# Side-chain replacements in a nanobody against a cupin domain protein

The target was a cupin domain-containing protein from Oscillatoriaceae.

Target sequence: MINESRINEIKNTWVKKGFKCEVSITPPGEYWSSDGHETDEVIIPLEGELELSLRGKTFRSTIGEEIVIPAGEPHTFKSVGKVASRVYWLYGYEHE

Starting nanobody, numbered sequentially along the chain: EVQLVESGGGLVQPGGSLRLSCAASGRSISYYRTGWFRQAPGQEREFVALIGAPGGRTDYSDSAKGRFTISRDNAKNTVYLQMNSLKPEDTGVYFCAAGNSFDNDWRYWGQGTQVTVSS

Backbone model:
């Protein structure tokens, strides 16, 4: 069950710190990886299911959860459900 | 997997306009952040414009602001770049790219379309 008030509170906390917020969509079965970024990133799952690997651990996302990916931390994610996964993605770096 | 094909490039005089198209196949372009990049001979490829997934936003390079407009037509699975007030320095090969905004990853690239702005 999505708690929009709690999700908005988490989102607003990071936006107040100067982080940008986008909606990121990952189609079913799609896999992505990163060597890490200069700033922390935050993911707030909204729909669907992601399988994430972070700091040597692999886990499934929970809707409304605040997931912080620390600066410089390698990570992977894969959409593992039948519907596309949607997340708020909060980040503090610029486009390449 | 997504395939991207650009079209709409050509020769145009300074001050003219062109509309580039980026037709996607394989998956809906709306899943991805989609952007335009350009490359002149002997130069590094540079960012021009992007449009985020639905609910996202657009961004432009300083050189594109006020002259170029990026847009998306989901029914046609196509992203456009409307280029107005073209200058000789806009000359180059224009590439469409798509990726997941989560990691600023531009995994999918088209083969490019040539734009030449010359008197």

All structures and binding effects described here were predicted by computation rather than measured in a lab.

## 1. Tyr31Leu and Tyr32Ile

Replacing these CDR1 tyrosines with leucine and isoleucine was predicted to weaken binding, and gave no reliable pose. Binder Tyr31 had rested against target Ile25, Pro27 and Ala84, while binder Tyr32 had packed on Pro27 and hydrogen-bonded to Glu30. Aliphatic side chains offer neither a flat ring nor a hydroxyl, though either replacement could have been responsible. The starting nanobody remained the working design.

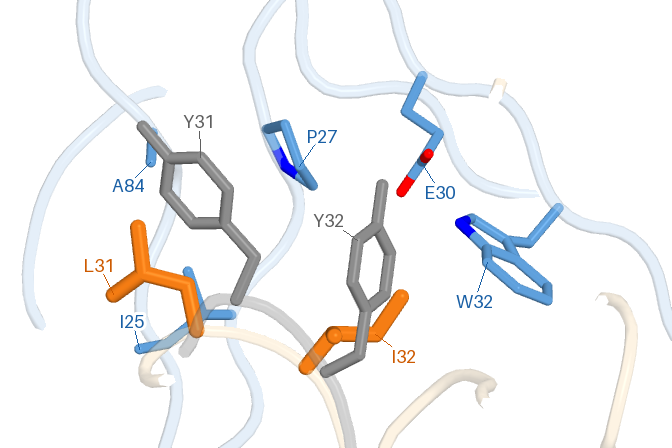
Tyr31Leu and Tyr32Ile laid onto the earlier pose near target Ile25, Pro27 and Glu30, with old side chains gray, new ones orange and target residues blue. Throughout, dashed lines are the polar contacts of just the one model drawn; the text goes by what most predictions agree on, which may be fewer bonds.

## 2. Phe102Tyr

With Phe102Tyr in CDR3, predicted affinity fell. The phenylalanine had sat among target Ile43, Ile69, His75, Phe77 and Trp89. An added hydroxyl may be hard to accommodate in such largely nonpolar surroundings, but the variant's placement was too uncertain to confirm this. Phe102 stayed.

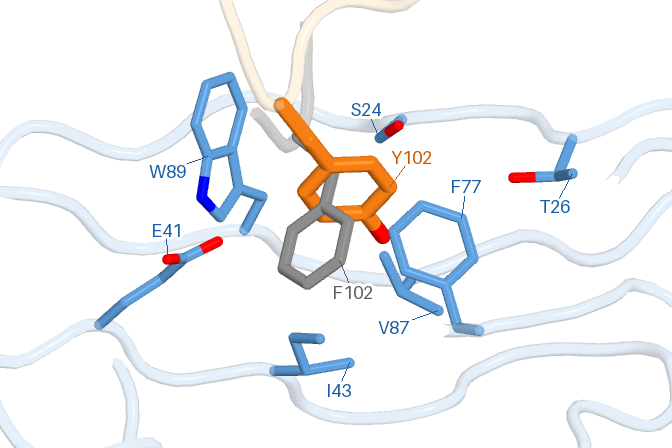
Phe102Tyr with target Ile43, Phe77, Val87 and Trp89.

## 3. Ser30Gly

Ser30Gly in CDR1 left predicted binding about the same. Serine and glycine each only grazed target Ile25, so the side chain probably contributed little. The working design kept serine.

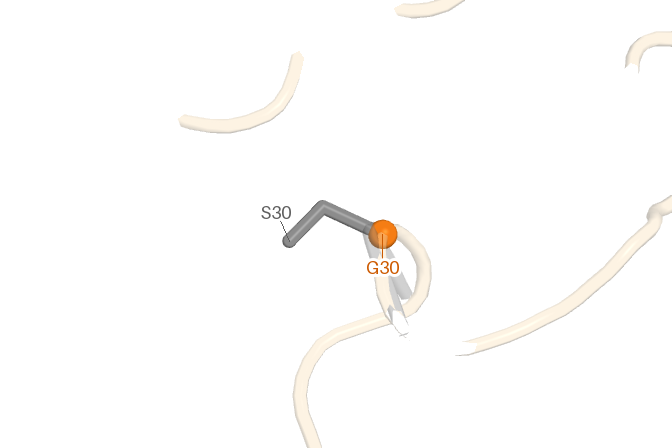
Ser30Gly, with no target residue close enough to draw.

## 4. Asn100Gln and Ser101Asn

The variant combining Asn100Gln and Ser101Asn in CDR3 was predicted to bind worse, and could not be placed with confidence. Binder Asn100 had hydrogen-bonded to target Ser24 and Thr26 and packed against Trp32 and Phe77, while binder Ser101 had touched target Trp89. A longer amide at position 100 might overshoot its partners, but this variant could not separate the replacements. Both were dropped.

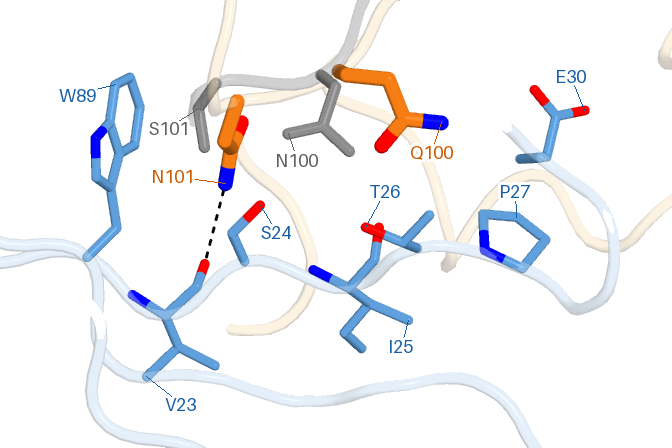
Asn100Gln and Ser101Asn with target Ser24, Thr26 and Trp89.

## 5. Asp103His

Predicted affinity was essentially unchanged by Asp103His in CDR3. The aspartate had hydrogen-bonded to target His37 and His75 but lay near the like-charged Glu41. Histidine gave up those bonds, removed the charge conflict and added packing on target Trp32 and Phe77. Binder Phe102 also lost its backbone hydrogen bond to target Trp89. The gains and losses plausibly cancelled, and Asp103 was retained.

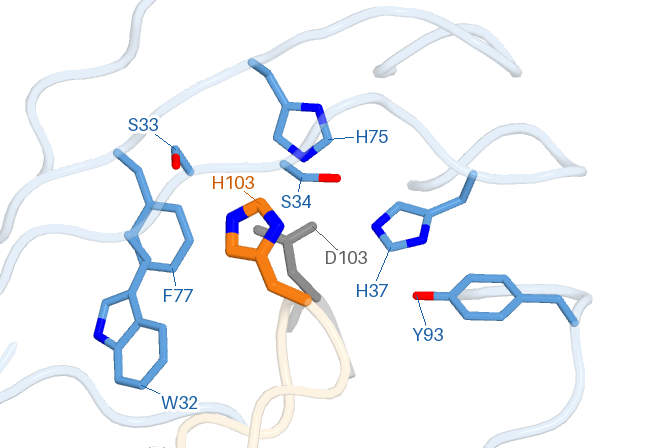
Asp103His with target Trp32, Ser34, His37, His75 and Phe77.

## 6. Gly99Val

Gly99Val in CDR3 was expected to hurt binding, and produced no dependable pose. Glycine had only brushed target Trp32, so lost contacts did not explain the result. A branched side chain may crowd the loop or restrict a backbone shape that glycine allows. It was not kept.

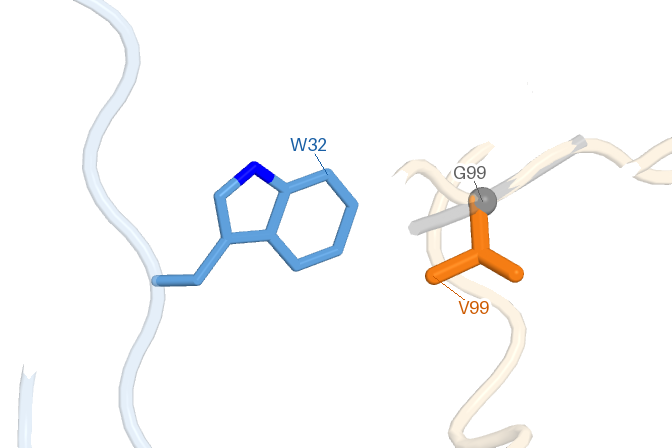
Gly99Val laid onto the earlier pose beside target Trp32.

## 7. Tyr108Arg

Predicted binding was weaker with Tyr108Arg in CDR3. The tyrosine had hydrogen-bonded to target Glu30. Arginine could in principle pair with that carboxylate, yet no trustworthy pose emerged. The rigid ring may have positioned its donor better or supported the loop, and the working design kept it.

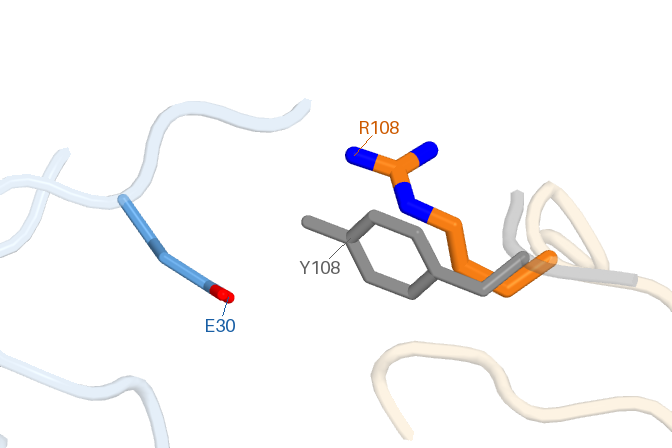
Tyr108Arg beside target Glu30.

## 8. Phe102Met

Phe102Met was predicted to strengthen binding. Methionine kept the packing on target Ile43, Phe77 and Trp89, and exchanged Ile69 and His75 for Ser24 and Val87. Its backbone hydrogen bond went to target His37 instead of Trp89. Next door, binder Asp103 lost its bond to target His37, but escaped Glu41 and settled against Trp32. Binder Tyr31 lost contact with target Ala84.

A flexible, nonpolar chain probably fitted this pocket better than the rigid ring of either phenylalanine or tyrosine. This variant became the working design.

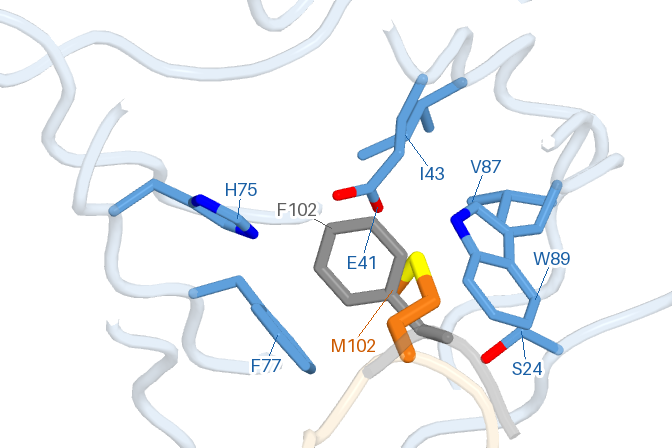
Phe102Met with target Ser24, Ile43, Phe77, Val87 and Trp89.

## 9. Asn104Gly

Predicted affinity dropped with Asn104Gly in CDR3. The asparagine had made only glancing contact with target Gly36, His37 and Glu96, and glycine merely skimmed His95. These contacts explained little, though glycine may have loosened the loop. Asn104 stayed.

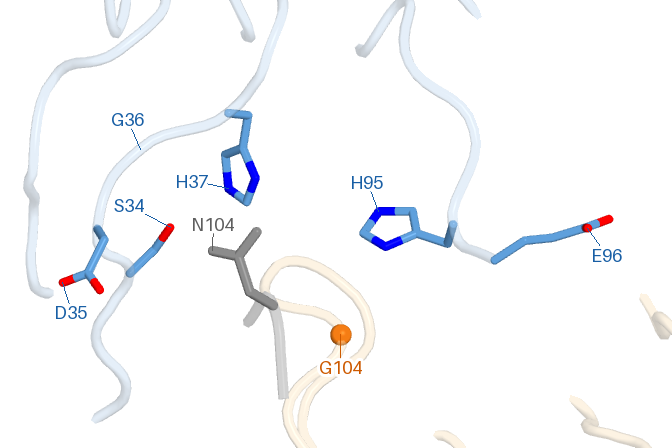
Asn104Gly with target Gly36, His37, His95 and Glu96.

## 10. Arg107Lys

The Arg107Lys variant, in CDR3, was predicted to bind far worse. Like arginine, lysine hydrogen-bonded to the backbone of target Tyr31 and packed on target Trp32. Elsewhere, binder Asn100 lost a bond to the backbone of target Ile25, and binder Asp103 left target Trp32. Binder Tyr32 gained packing on that tryptophan, and binder Arg33 gained a salt bridge to target Glu22 and contact with Trp89.

This reshuffling did not clearly account for so large a loss. Arginine's flat guanidinium group may suit the tryptophan better than lysine's amine does. The replacement was discarded.

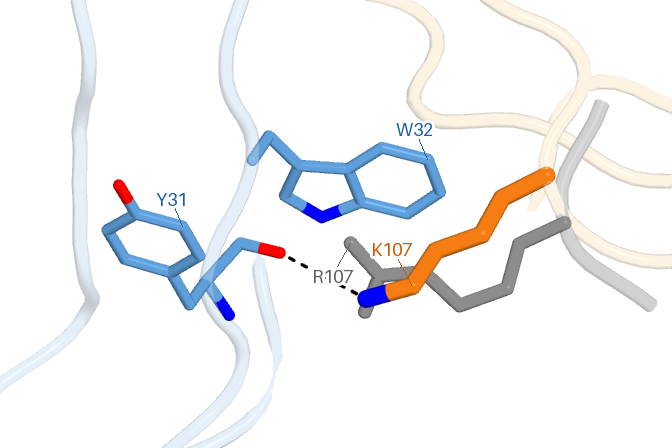
Arg107Lys with target Tyr31 and Trp32.

## 11. Ser101Asn

On its own, Ser101Asn made predicted binding stronger. Serine had simply leaned on target Trp89, whereas asparagine hydrogen-bonded to Glu22 and Ser24 on a target strand. The longer reach of its amide apparently outweighed the loss of binder Asn100's bond to the target Ile25 backbone. This cast suspicion on Asn100Gln in variant 4, although that background still had Phe102. Asn101 joined Met102 in the working design.

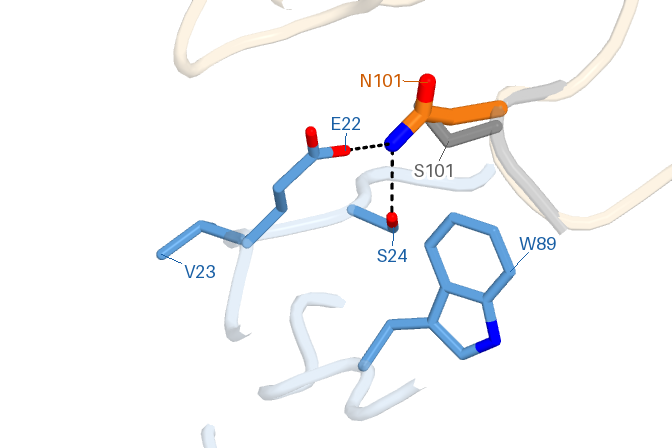
Ser101Asn with target Glu22, Ser24 and Trp89.

## 12. Gly99Tyr

With Gly99Tyr, predicted affinity fell sharply and the pose became unreliable. Glycine's light touch on target Trp32 was not turned into any dependable aromatic packing. As with valine, the likely problem was limited room or backbone freedom. Glycine stayed.

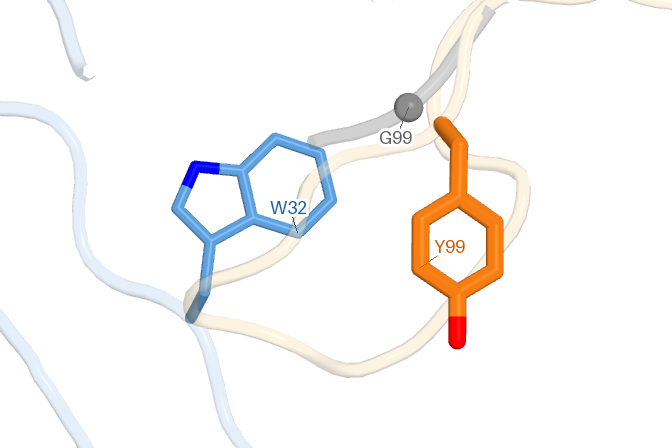
Gly99Tyr laid onto the earlier pose beside target Trp32.

## 13. Tyr31Phe and Asp105Asn

Together, Tyr31Phe in CDR1 and Asp105Asn in CDR3 were expected to hurt binding. Phenylalanine preserved the packing on target Ile25 and Pro27. Position 105 stayed marginal, grazing target Trp32 and now Ser33, and binder Asn101 gained packing on target Ser24. The contacts did not explain the decline, which could have come from losing the hydroxyl, the charge or both. Neither replacement was kept.

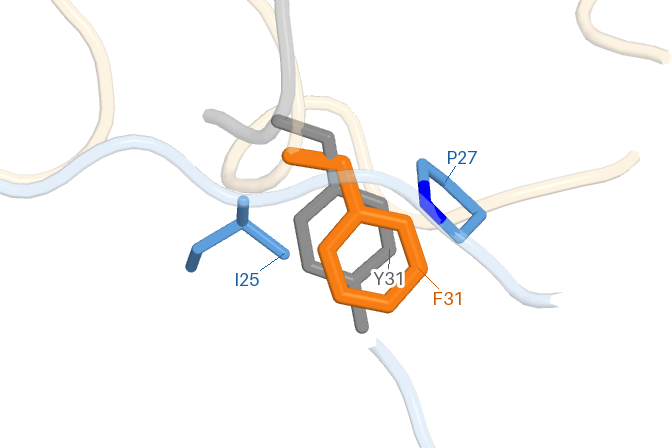
Tyr31Phe with target Ile25 and Pro27.

## 14. Arg27Gln and Pro54Met

The variant with Arg27Gln in CDR1 and Pro54Met in CDR2 was predicted to bind better. Binder Gln27 still packed on target Pro27, but lacked arginine's salt bridge to Glu30 and hydrogen bond to the Pro28 backbone. Binder Met54 lay against target Val23, as proline had.

Methionine might cover that valine more fully or free the CDR2 backbone, but the contacts showed no obvious gain, and neither replacement was tested alone. Both entered the working design.

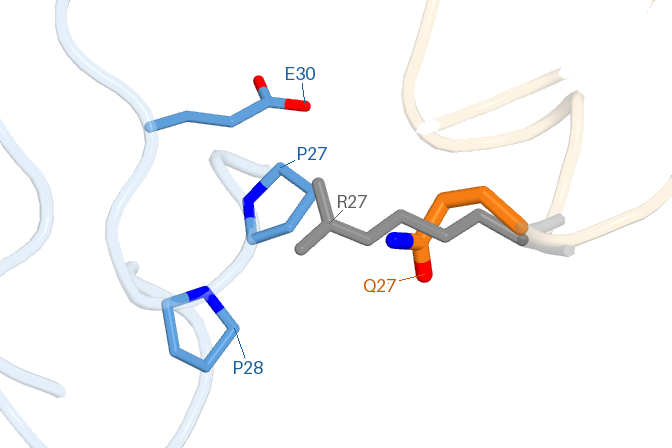
Arg27Gln with target Pro27, Pro28 and Glu30.

## 15. Arg107Tyr

Arg107Tyr was predicted to weaken binding greatly. Tyrosine still packed on target Trp32 but lost the hydrogen bond to the backbone of target Tyr31. Since lysine had kept that bond and also fared badly, the site seemed to need arginine's particular combination of reach, flat shape and hydrogen-bond donors. Arg107 remained.

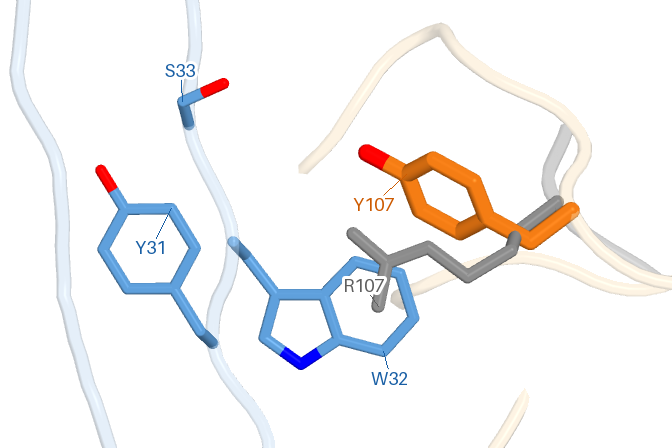
Arg107Tyr with target Tyr31, Trp32 and Ser33.

## 16. Gly99Val

In the updated working design, Gly99Val made predicted binding much weaker. Where glycine had skimmed target Trp32, valine made no consistent contact with the target. This again suggested that the position mattered through loop shape, and glycine was retained.

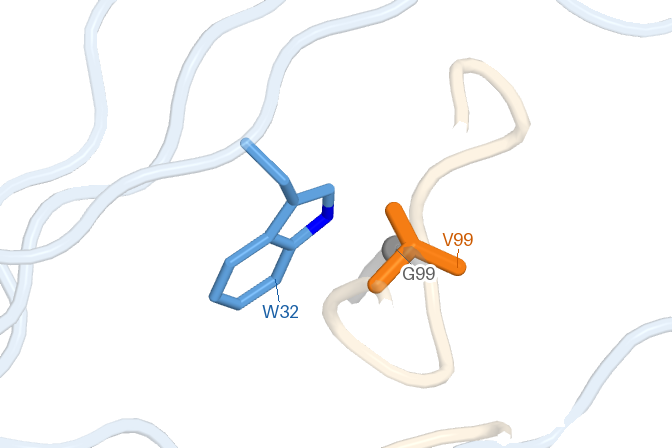
Gly99Val near target Trp32.

## 17. Asn100Lys

Predicted affinity fell steeply with Asn100Lys, and no convincing pose was found. Asparagine had hydrogen-bonded to target Thr26 while fitting against Trp32 and Phe77. Lysine would bring extra length and a charge to this partly aromatic site. Along with the glutamine variant, this pointed to a preference for a short, neutral polar group. Asn100 stayed.

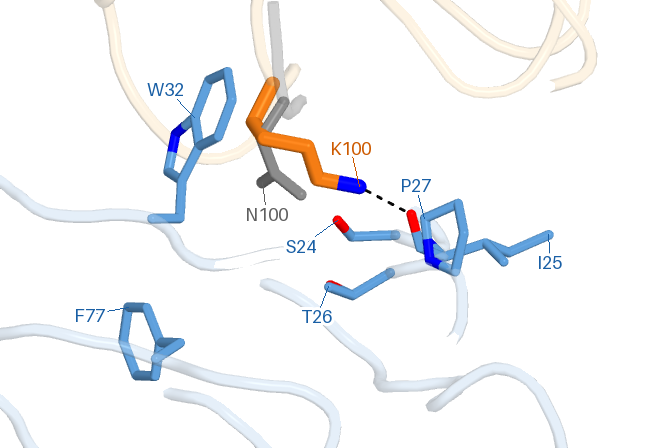
Asn100Lys with target Thr26, Trp32 and Phe77.

## 18. Arg57Leu

Arg57Leu in CDR2 lowered predicted affinity. Arginine had formed a salt bridge with target Glu22 and packed on Trp89 and Tyr91, whereas leucine touched only Lys20. Binder Arg33 and Leu50 picked up contacts with target His95, and binder Tyr31 slipped off target Pro27. The new contacts apparently could not make up for the lost charge pairing and packing, and arginine was kept.

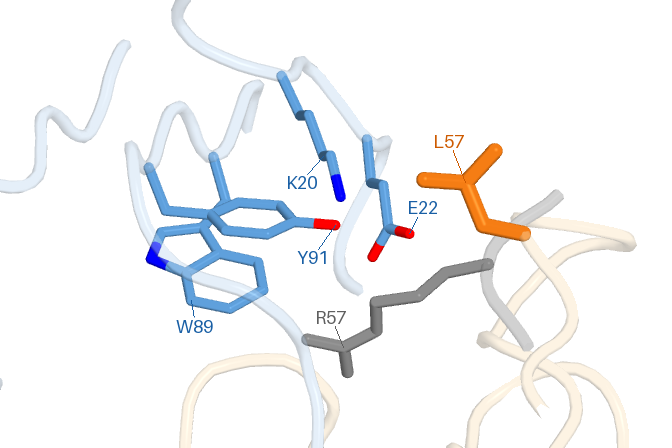
Arg57Leu with target Lys20, Glu22, Trp89 and Tyr91.

## 19. Tyr31Glu

Replacing binder Tyr31 with glutamate was expected to hurt binding severely, and left the pose in doubt. The ring had covered target Ile25 and Pro27, nonpolar residues that would offer a carboxylate nothing in exchange for its bound water. The working design was unchanged.

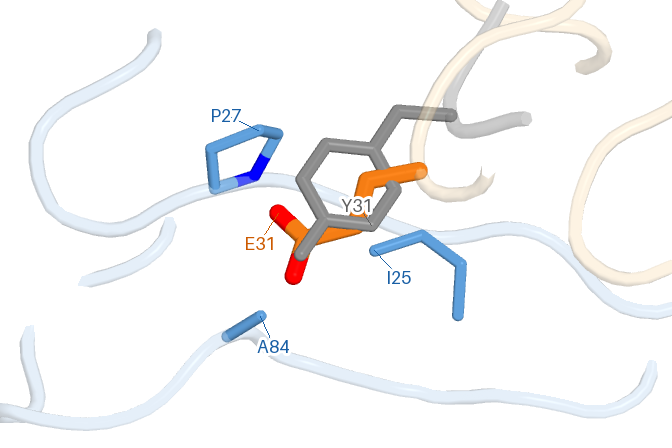
Tyr31Glu with target Ile25, Pro27 and Ala84.

## The best design and what the target wants

The best design was variant 14, carrying Arg27Gln, Pro54Met, Ser101Asn and Phe102Met. It was predicted to bind far better than the starting nanobody, with moderate confidence in the modelled interface.

Final sequence: EVQLVESGGGLVQPGGSLRLSCAASGQSISYYRTGWFRQAPGQEREFVALIGAMGGRTDYSDSAKGRFTISRDNAKNTVYLQMNSLKPEDTGVYFCAAGNNMDNDWRYWGQGTQVTVSS

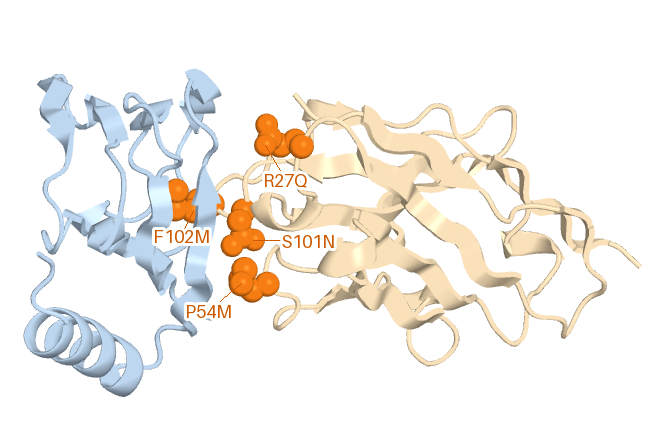
The final complex, with the target pale blue, the binder pale orange and side chains that differ from the start as orange spheres.

CDR3 carried most of the interface. The predictions favored a flexible, nonpolar methionine at binder position 102, among target Ile43, Phe77, Val87 and Trp89. Beside it they favored short amides, with Asn100 bonding to target Thr26 and Asn101 to target Glu22. Binder Arg107 and Tyr108 both lay against target Trp32, bonding to the target's Tyr31 backbone and Glu30 respectively.

Outside CDR3, the predictions favored binder Tyr31 over the nonpolar target Ile25 and Pro27, and binder Arg57 paired with target Glu22. Binder Tyr32 also bonded to target Glu30, but was never replaced alone. Gln27 and Met54 were supported only as a pair, while positions 30 and 103 tolerated the replacements tried.

The predictions argued against bulk at binder position 99, lysine at 100, tyrosine at 102, glycine at 104 and glutamate at 31. They also disfavored giving up Arg57, Tyr108 or Arg107, where even the like-charged lysine was a poor substitute.